Side-chain changes in a nanobody modelled against a Desulfovibrio DUF6573 family protein

A tryptophan, the only one in the target sequence, sits in a loop at the site the nanobody addresses, together with a neighbouring helix, another loop and strand residues. The target is a DUF6573 family protein from Desulfovibrio, possibly a single domain of it. All structures and binding changes here are computed, not measured in the laboratory.

Target: MKDEQFEYIHVYSRRKALEDGVLVDVSEQARQTGFKVPVAVSQALYAGYIAPDEELLKDGQSVEGRLHDLLTMVQAAAVKRWDGSRVEFDCIFLMRPRIIEKVRCVATIGPGDNGEAVLTVFMPLDE

Starting nanobody: QVQLVESGGGLVQAGGSLRLSCAASERNFRTYNMGWFRQAPGKEREFVAAIDAIDGSTDYADSVKGRFTISRDNNKNTISLQMNSLKPEDTAVYYCAAANFVLDIRNERNIKHWGQGTQVTVSS

Computed backbone of the complex, before any changes:
């Protein structure tokens, strides 16, 4: 039987990417922030910077707070600099051991599986 | 510089009607959710109506539902607000507003462009 992960590289829908965790759906919090379209974050960006490790949790960091910071930056970029389908911006995260990291992020708008407008946020290496 | 220019304001008696128009100079007009806000003297600016860039769906503040109708003409780069059954409480400066289609125009921080406003005065 073929490796399903290898196979999806060729015919990979957004629905399947979300089911597999390659994309993480953040649409509910995005709607609360002010977005009208579905929003997803790449697994690499989410695992690396949105989901706090145990030590960061003890310091009061949260998925909700870090995701809010990311989505607010996308919102600001969409207001000021959105020129069509793509914008790049920097987001700042507190990391361990108490180091502030500036992360270059990309937001793109494209068609979802049914042709609807969807927004994806990722890092340049994820392209 | 992008311009939104409102017109059609004026003085009208209660129960009357006015039609506001907003002309946009932006080549990417089709990519904007468009809407109207208003600000009465001494009050904060408030959302009135919006029309979605993609599917044309409309949204209205509760205070104007059933009386106001927003419409859009992508060929002329305009939106309009038909205001019927006007009340003294509708007296305000009315502003045209534009936001990127991915953003909810009801949130004022999402507004990229504002018009200069047109005065609507409803006498009792």
């Amino acid at each position: 039987m073929k490796d399903e992960q290898f196979e999806y590289i060729h015919v990979y829908s957004r629905r399947k990417a979300l089911e597999d965790g390659v994309l993480v759906d953040v649409s509910e919090q995005a709607r609360q922030t002010g977005f009208k379209v579905p929003v997803a974050v790449s697994q690499a960006l989410y695992a690396g910077y949105i989901a706090p490790d145990e030590e960061l949790l003890k310091d009061g960091q949260s998925v909700e707070g870090r995701l809010h910071d990311l989505l607010t930056m996308v919102q600001a970029a969409a207001v000021k600099r959105w020129d069509g389908s793509r914008v790049e911006f920097d987001c700042i995260f507190l990391m361990r051991p108490r180091i502030i990291e500036k992360v270059r992020c990309v937001a793109t708008i494209g068609p979802g599986d049914n042709g609807e407008a969807v927004l994806t946020v990722f890092m340049p290496l994820d392209e | 510089q992008v311009q939104l220019v409102e017109s059609g304001g004026g003085l009208v008696q209660a129960g009357g009607s006015l039609r506001l128009s907003c002309a946009a100079s932006e080549r990417n007009f089709r990519t904007y959710n468009m809407g109207w806000f208003r600000q009465a003297p001494g009050k904060e600016r408030e959302f009135v109506a919006a029309i979605d860039a993609i599917d044309g769906s409309t949204d209205y503040a509760d205070s104007v539902k059933g009386r106001f109708t927003i419409s859009r003409d992508n060929n002329k780069n305009t939106i309009s607000l038909q205001m019927n059954s006007l009340k003294p409480e509708d007296t305000a400066v009315y502003y045209c507003a534009a936001a990127n289609f991915v953003l909810d125009i009801r949130n004022e921080r999402n507004i990229k462009h504002w018009g200069q406003g047109t005065q609507v005065t409803v006498s009792s």

Numbering is sequential along each chain, not by an antibody scheme. The binder initially meets the target mainly through CDR3, with a salt bridge from Asp52 in CDR2 to target Lys36. Each mutant is made from, and compared with, the best design so far, called the reference.

(1) Leu103Arg changes a CDR3 leucine that rests against target Phe35, Gln75 and Ala78. The mutant is predicted to engage the target far less strongly than the reference. It has no reliable placement, plausibly because a long, charged side chain suits this largely nonpolar spot poorly.

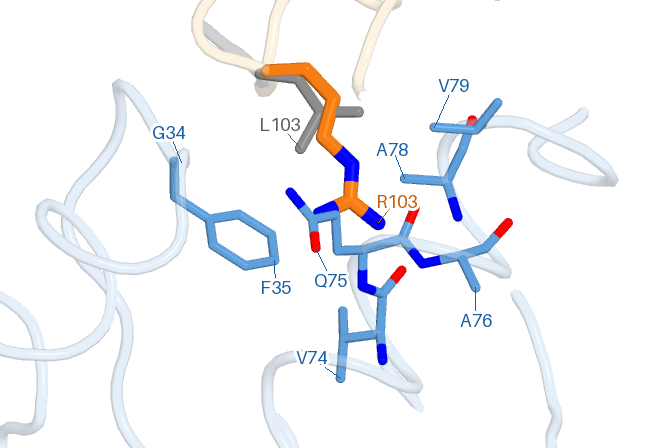
Leu103Arg laid onto the earlier pose near target Phe35, Gln75 and Ala78, with the old side chain gray, the new one orange and target residues blue. Dashes in these pictures mark polar contacts in a single prediction; only those that persist from model to model count as bonds in the text.

(2) Asn100His changes a CDR3 residue that only grazes target Ala78 and Trp82. The predicted effect on binding is positive. Histidine settles against both residues, its flat ring probably offering them more surface than the small amide does. This mutant becomes the reference.

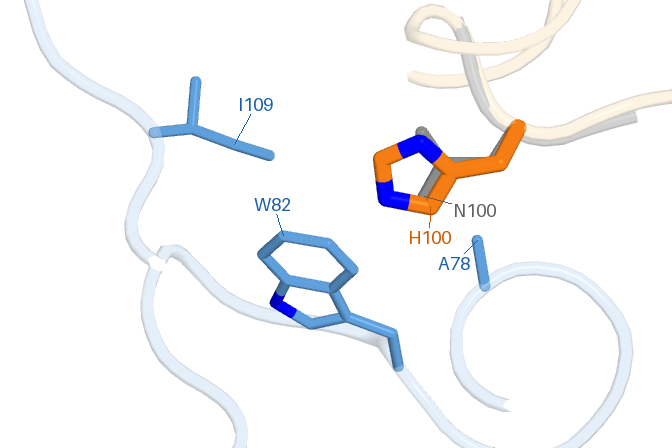
Asn100His with target Ala78, Trp82 and Ile109.

(3) Val102His replaces a CDR3 valine that lies against target Phe35, Val37 and Ile109 and shares a backbone hydrogen bond with Lys36. With this change, the binder is expected to bind far less tightly. No dependable complex emerges; a larger, polar ring is likely a poor fit among these hydrophobic residues.

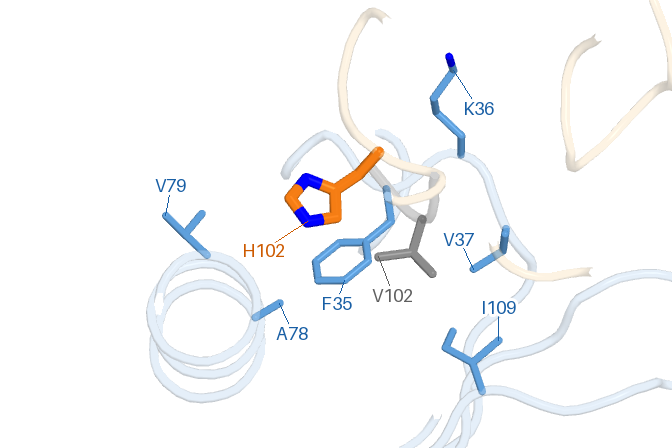
Val102His with target Phe35, Lys36, Val37 and Ile109.

(4) His100Lys and Leu103Arg replace the residues contacting target Ala78 and Trp82, and Phe35 and Ala78, respectively. The double mutant is predicted to engage the target much more weakly, and its position is uncertain. Leu103Arg alone has a similar effect, so little can be learned about the lysine.

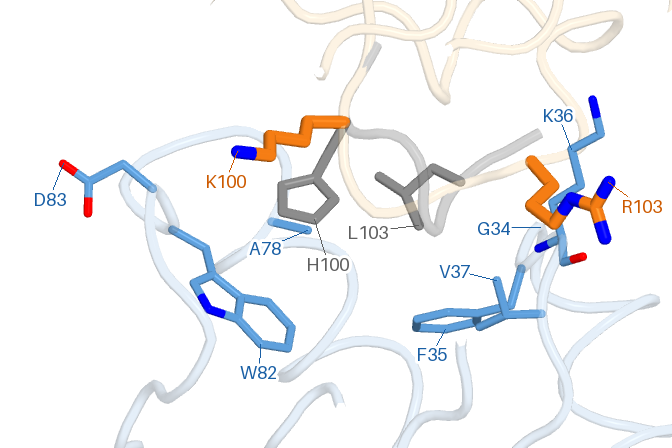
His100Lys and Leu103Arg laid onto the earlier pose near target Phe35, Ala78 and Trp82.

(5) Asp52Ser and Asp104Ile alter the salt-bridge partner of target Lys36 and a CDR3 residue whose backbone hydrogen-bonds to Gly34. The predicted effect is strongly negative. Ile104 keeps that bond and lies against target Gly34, Phe35 and Lys36, while Ser52 scarcely reaches Lys36. Losing two negative charges near the lysine may be responsible, although neither change is isolated.

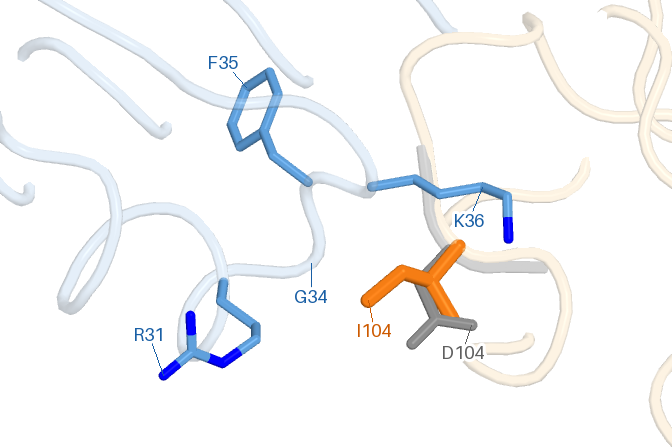
Asp104Ile with target Gly34, Phe35 and Lys36.

(6) Asp104His changes the residue bonded to the backbone of target Gly34, leaving Asp52 intact. The binder is expected to bind less tightly. His104 retains the bond, touches Gly34 and Lys36 and hydrogen-bonds to the Phe35 backbone, while binder Val102 gains contact with target Leu119. These additions do not explain the decline; the lost negative charge near Lys36 might.

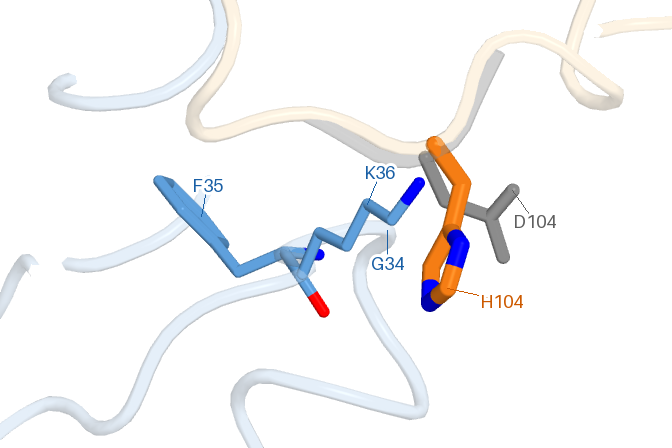
Asp104His with target Gly34, Phe35 and Lys36.

(7) His100Val and Val102Asp replace the histidine beside target Ala78 and Trp82 and the valine among Phe35, Val37 and Ile109. The mutant is predicted to engage the target far less strongly and cannot be placed reliably. Burying a carboxylate at 102 is a likely cost, but the two changes cannot be separated.

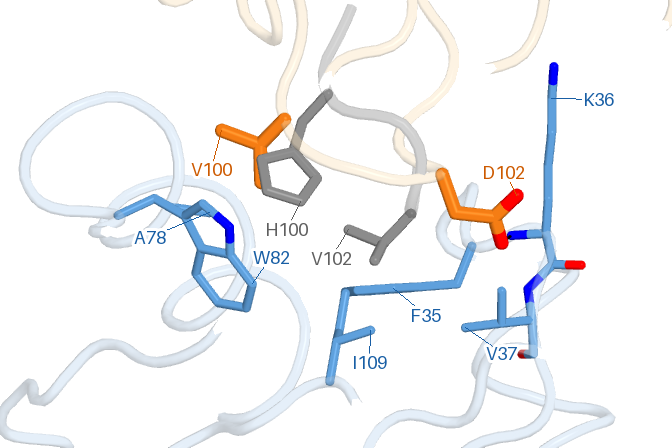
His100Val and Val102Asp with target Phe35, Val37, Ala78, Trp82 and Ile109.

(8) Leu103Asp and Arg109Asp change the leucine against target Phe35 and Ala78 and a CDR3 arginine against Gln75. The predicted effect is strongly negative, with no trustworthy binding geometry. Charge at 103 again seems unsuitable, though the charge reversal at binder position 109 may contribute.

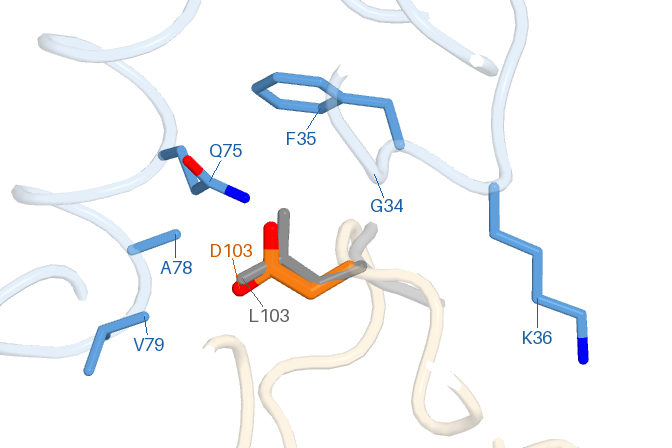
Leu103Asp laid onto the earlier pose near target Phe35, Gln75 and Ala78.

(9) His100Asn restores the original residue beside target Ala78 and Trp82, and Lys112Gln replaces a CDR3 lysine lying against Val79. The binder is expected to bind less tightly. Gln112 still touches Val79 and hydrogen-bonds to the backbones of Ala78 and Val79, but Asn100 contacts only Trp82, and binder Val102 loses target Phe35. Given mutant 2, removing the histidine could account for the decline.

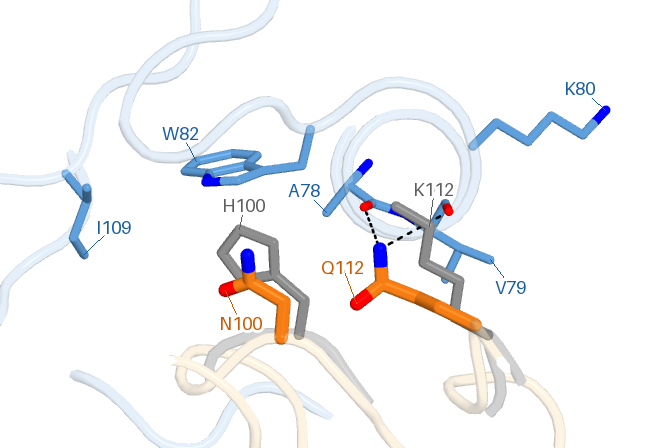
His100Asn and Lys112Gln with target Ala78, Val79 and Trp82.

(10) Thr31Arg in CDR1 and Ile54Asn in CDR2 change residues with no persistent target contact. The mutant is predicted to engage the target more strongly. Arg31 brushes target Gly84 and Ile109, Asn54 brushes Val37 and Ala117, and binder Asp104 gains contact with target Lys36. Such light contacts do not clearly explain the gain, and neither change can be credited alone. Both enter the reference.

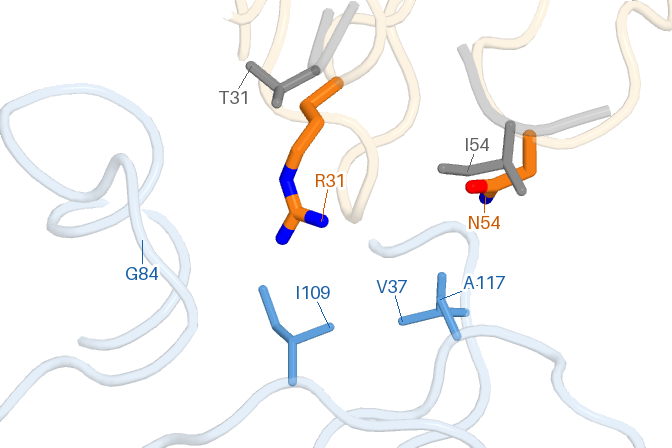
Thr31Arg and Ile54Asn with target Val37, Gly84, Ile109 and Ala117.

(11) Asn110Thr replaces a CDR3 asparagine that hydrogen-bonds to target Gln75 and the Gly34 backbone. The predicted effect is negative. Threonine makes only glancing contact with Gly34, Gln75 and Val79, and is probably too short to bridge loop and helix as the amide does.

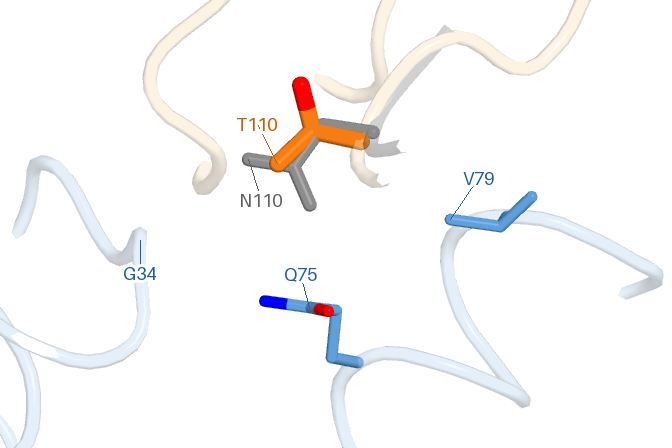
Asn110Thr with target Gly34, Gln75 and Val79.

(12) Leu103Tyr puts an aromatic ring in place of the leucine against target Phe35, Gln75 and Ala78. The binder is expected to bind far less tightly. No convincing complex forms, suggesting that size and shape matter here as well as charge.

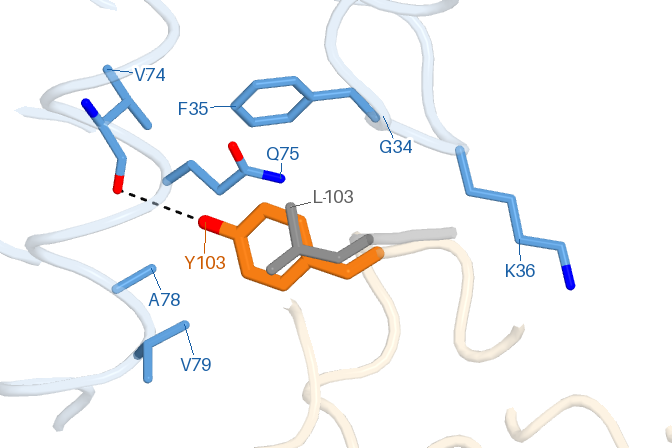
Leu103Tyr with target Phe35, Gln75 and Ala78.

(13) Leu103Glu substitutes an acid for the same leucine, which contacts target Phe35, Gln75 and Ala78. The mutant is predicted to engage the target much more weakly, and its placement is unresolved. Taken with the arginine mutant, this suggests that the spot accepts neither sign of charge.

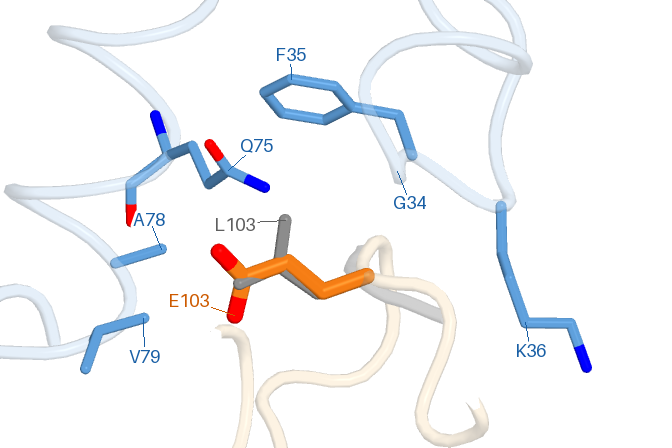
Leu103Glu laid onto the earlier pose near target Phe35, Gln75 and Ala78.

(14) His100Leu exchanges the ring against target Ala78 and Trp82 for an aliphatic side chain. The predicted effect is negative. Leu100 keeps only Trp82, while binder Val102 loses target Phe35 and Leu103 loses Gln75. Hydrophobicity alone seems insufficient; histidine's shape may help seat the adjoining CDR3 residues.

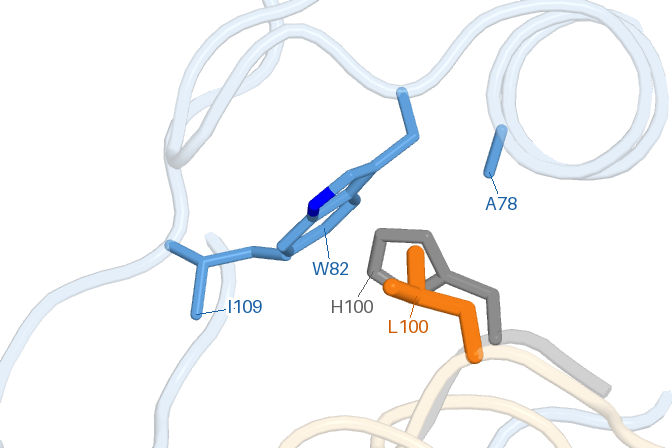
His100Leu with target Ala78, Trp82 and Ile109.

(15) Phe101Leu shrinks a CDR3 residue resting on target Ile109 and Ala117. The binder is expected to bind more tightly. Leu101 keeps only Ile109, and binder Asp104 loses its side contact with target Lys36. In CDR1, Asn28 gains a hydrogen bond to the backbone of target Asp83, although Glu26 also approaches that like-charged residue. The smaller side chain may let the binder settle differently. This mutant becomes the reference.

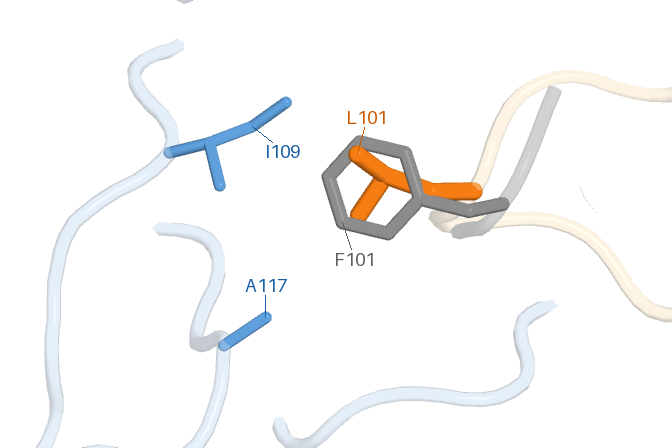
Phe101Leu with target Ile109 and Ala117.

(16) Ile111Asp and Lys112Leu change a CDR3 isoleucine that grazes target Val79 and the lysine that lies against Val79 and now hydrogen-bonds to the Trp82 backbone. The mutant is predicted to engage the target less strongly. Asp111 meets Val79, binder Asn107 and Asn110 rest against target Gly34, and Glu26 no longer sits near Asp83, but Leu112 has no lasting contact. Losing the lysine's interactions may outweigh these gains, though neither change is tested alone.

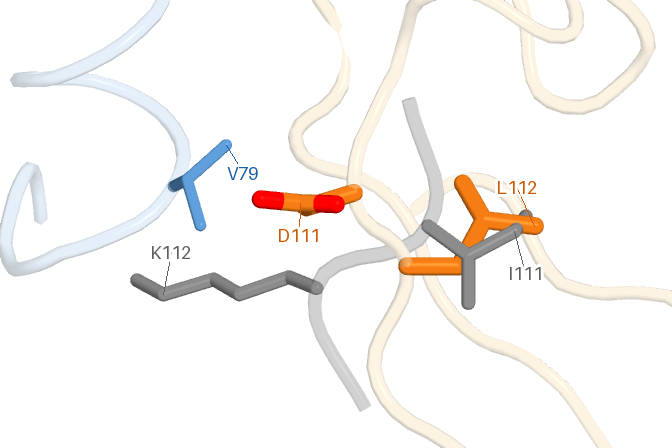
Ile111Asp and Lys112Leu near target Val79, with the old binder laid onto the new pose.

(17) Leu103Pro replaces the leucine against target Phe35, Gln75 and Ala78 with a short, cyclic residue. The predicted effect is strongly negative, and no reliable complex results. Proline probably cannot fill the same space and may distort the backbone between binder residues 102 and 104, both hydrogen-bonded to the target.

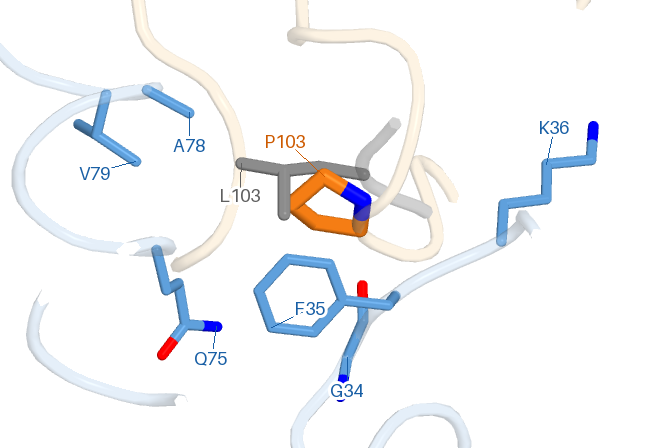
Leu103Pro laid onto the earlier pose near target Phe35, Gln75 and Ala78.

The best design is mutant 15, which carries Thr31Arg, Ile54Asn, Asn100His and Phe101Leu. It is predicted to bind far better than the starting nanobody, and its interface is modelled with confidence.

Final nanobody: QVQLVESGGGLVQAGGSLRLSCAASERNFRRYNMGWFRQAPGKEREFVAAIDANDGSTDYADSVKGRFTISRDNNKNTISLQMNSLKPEDTAVYYCAAAHLVLDIRNERNIKHWGQGTQVTVSS

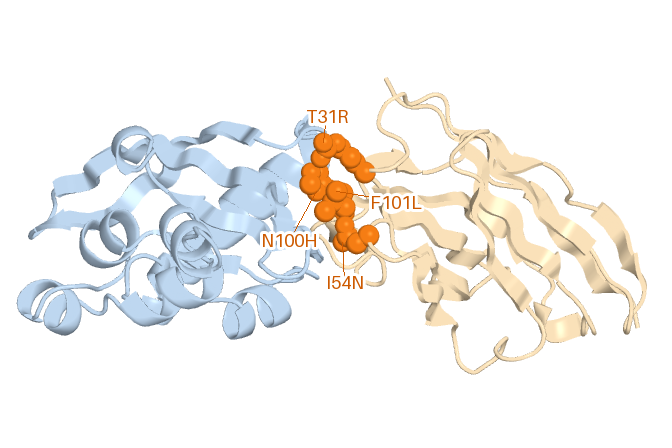
The final complex, with the target pale blue, the binder pale orange and side chains that differ from the start as orange spheres.

The predictions favor a binder whose CDR3 presents compact aliphatic side chains to the target's hydrophobic surface: Val102 against Phe35, Val37 and Ile109, Leu103 against Phe35, Gln75 and Ala78, and leucine rather than phenylalanine at 101, against Ile109. Beside target Ala78 and Trp82, they prefer histidine at 100 to asparagine or leucine.

Around this core, they favor backbone hydrogen bonds from binder residues 102 and 104 to target Lys36 and Gly34, aspartate at 104 and an asparagine at 110 linking Gly34 with Gln75. Support for Asp52 opposite target Lys36, Lys112 beside Val79 and Trp82, and the Arg31 and Asn54 pair comes only from combined changes. The substitutions they most clearly disfavor are charge, aromatic bulk or proline at 103 and larger polar or charged side chains at 102.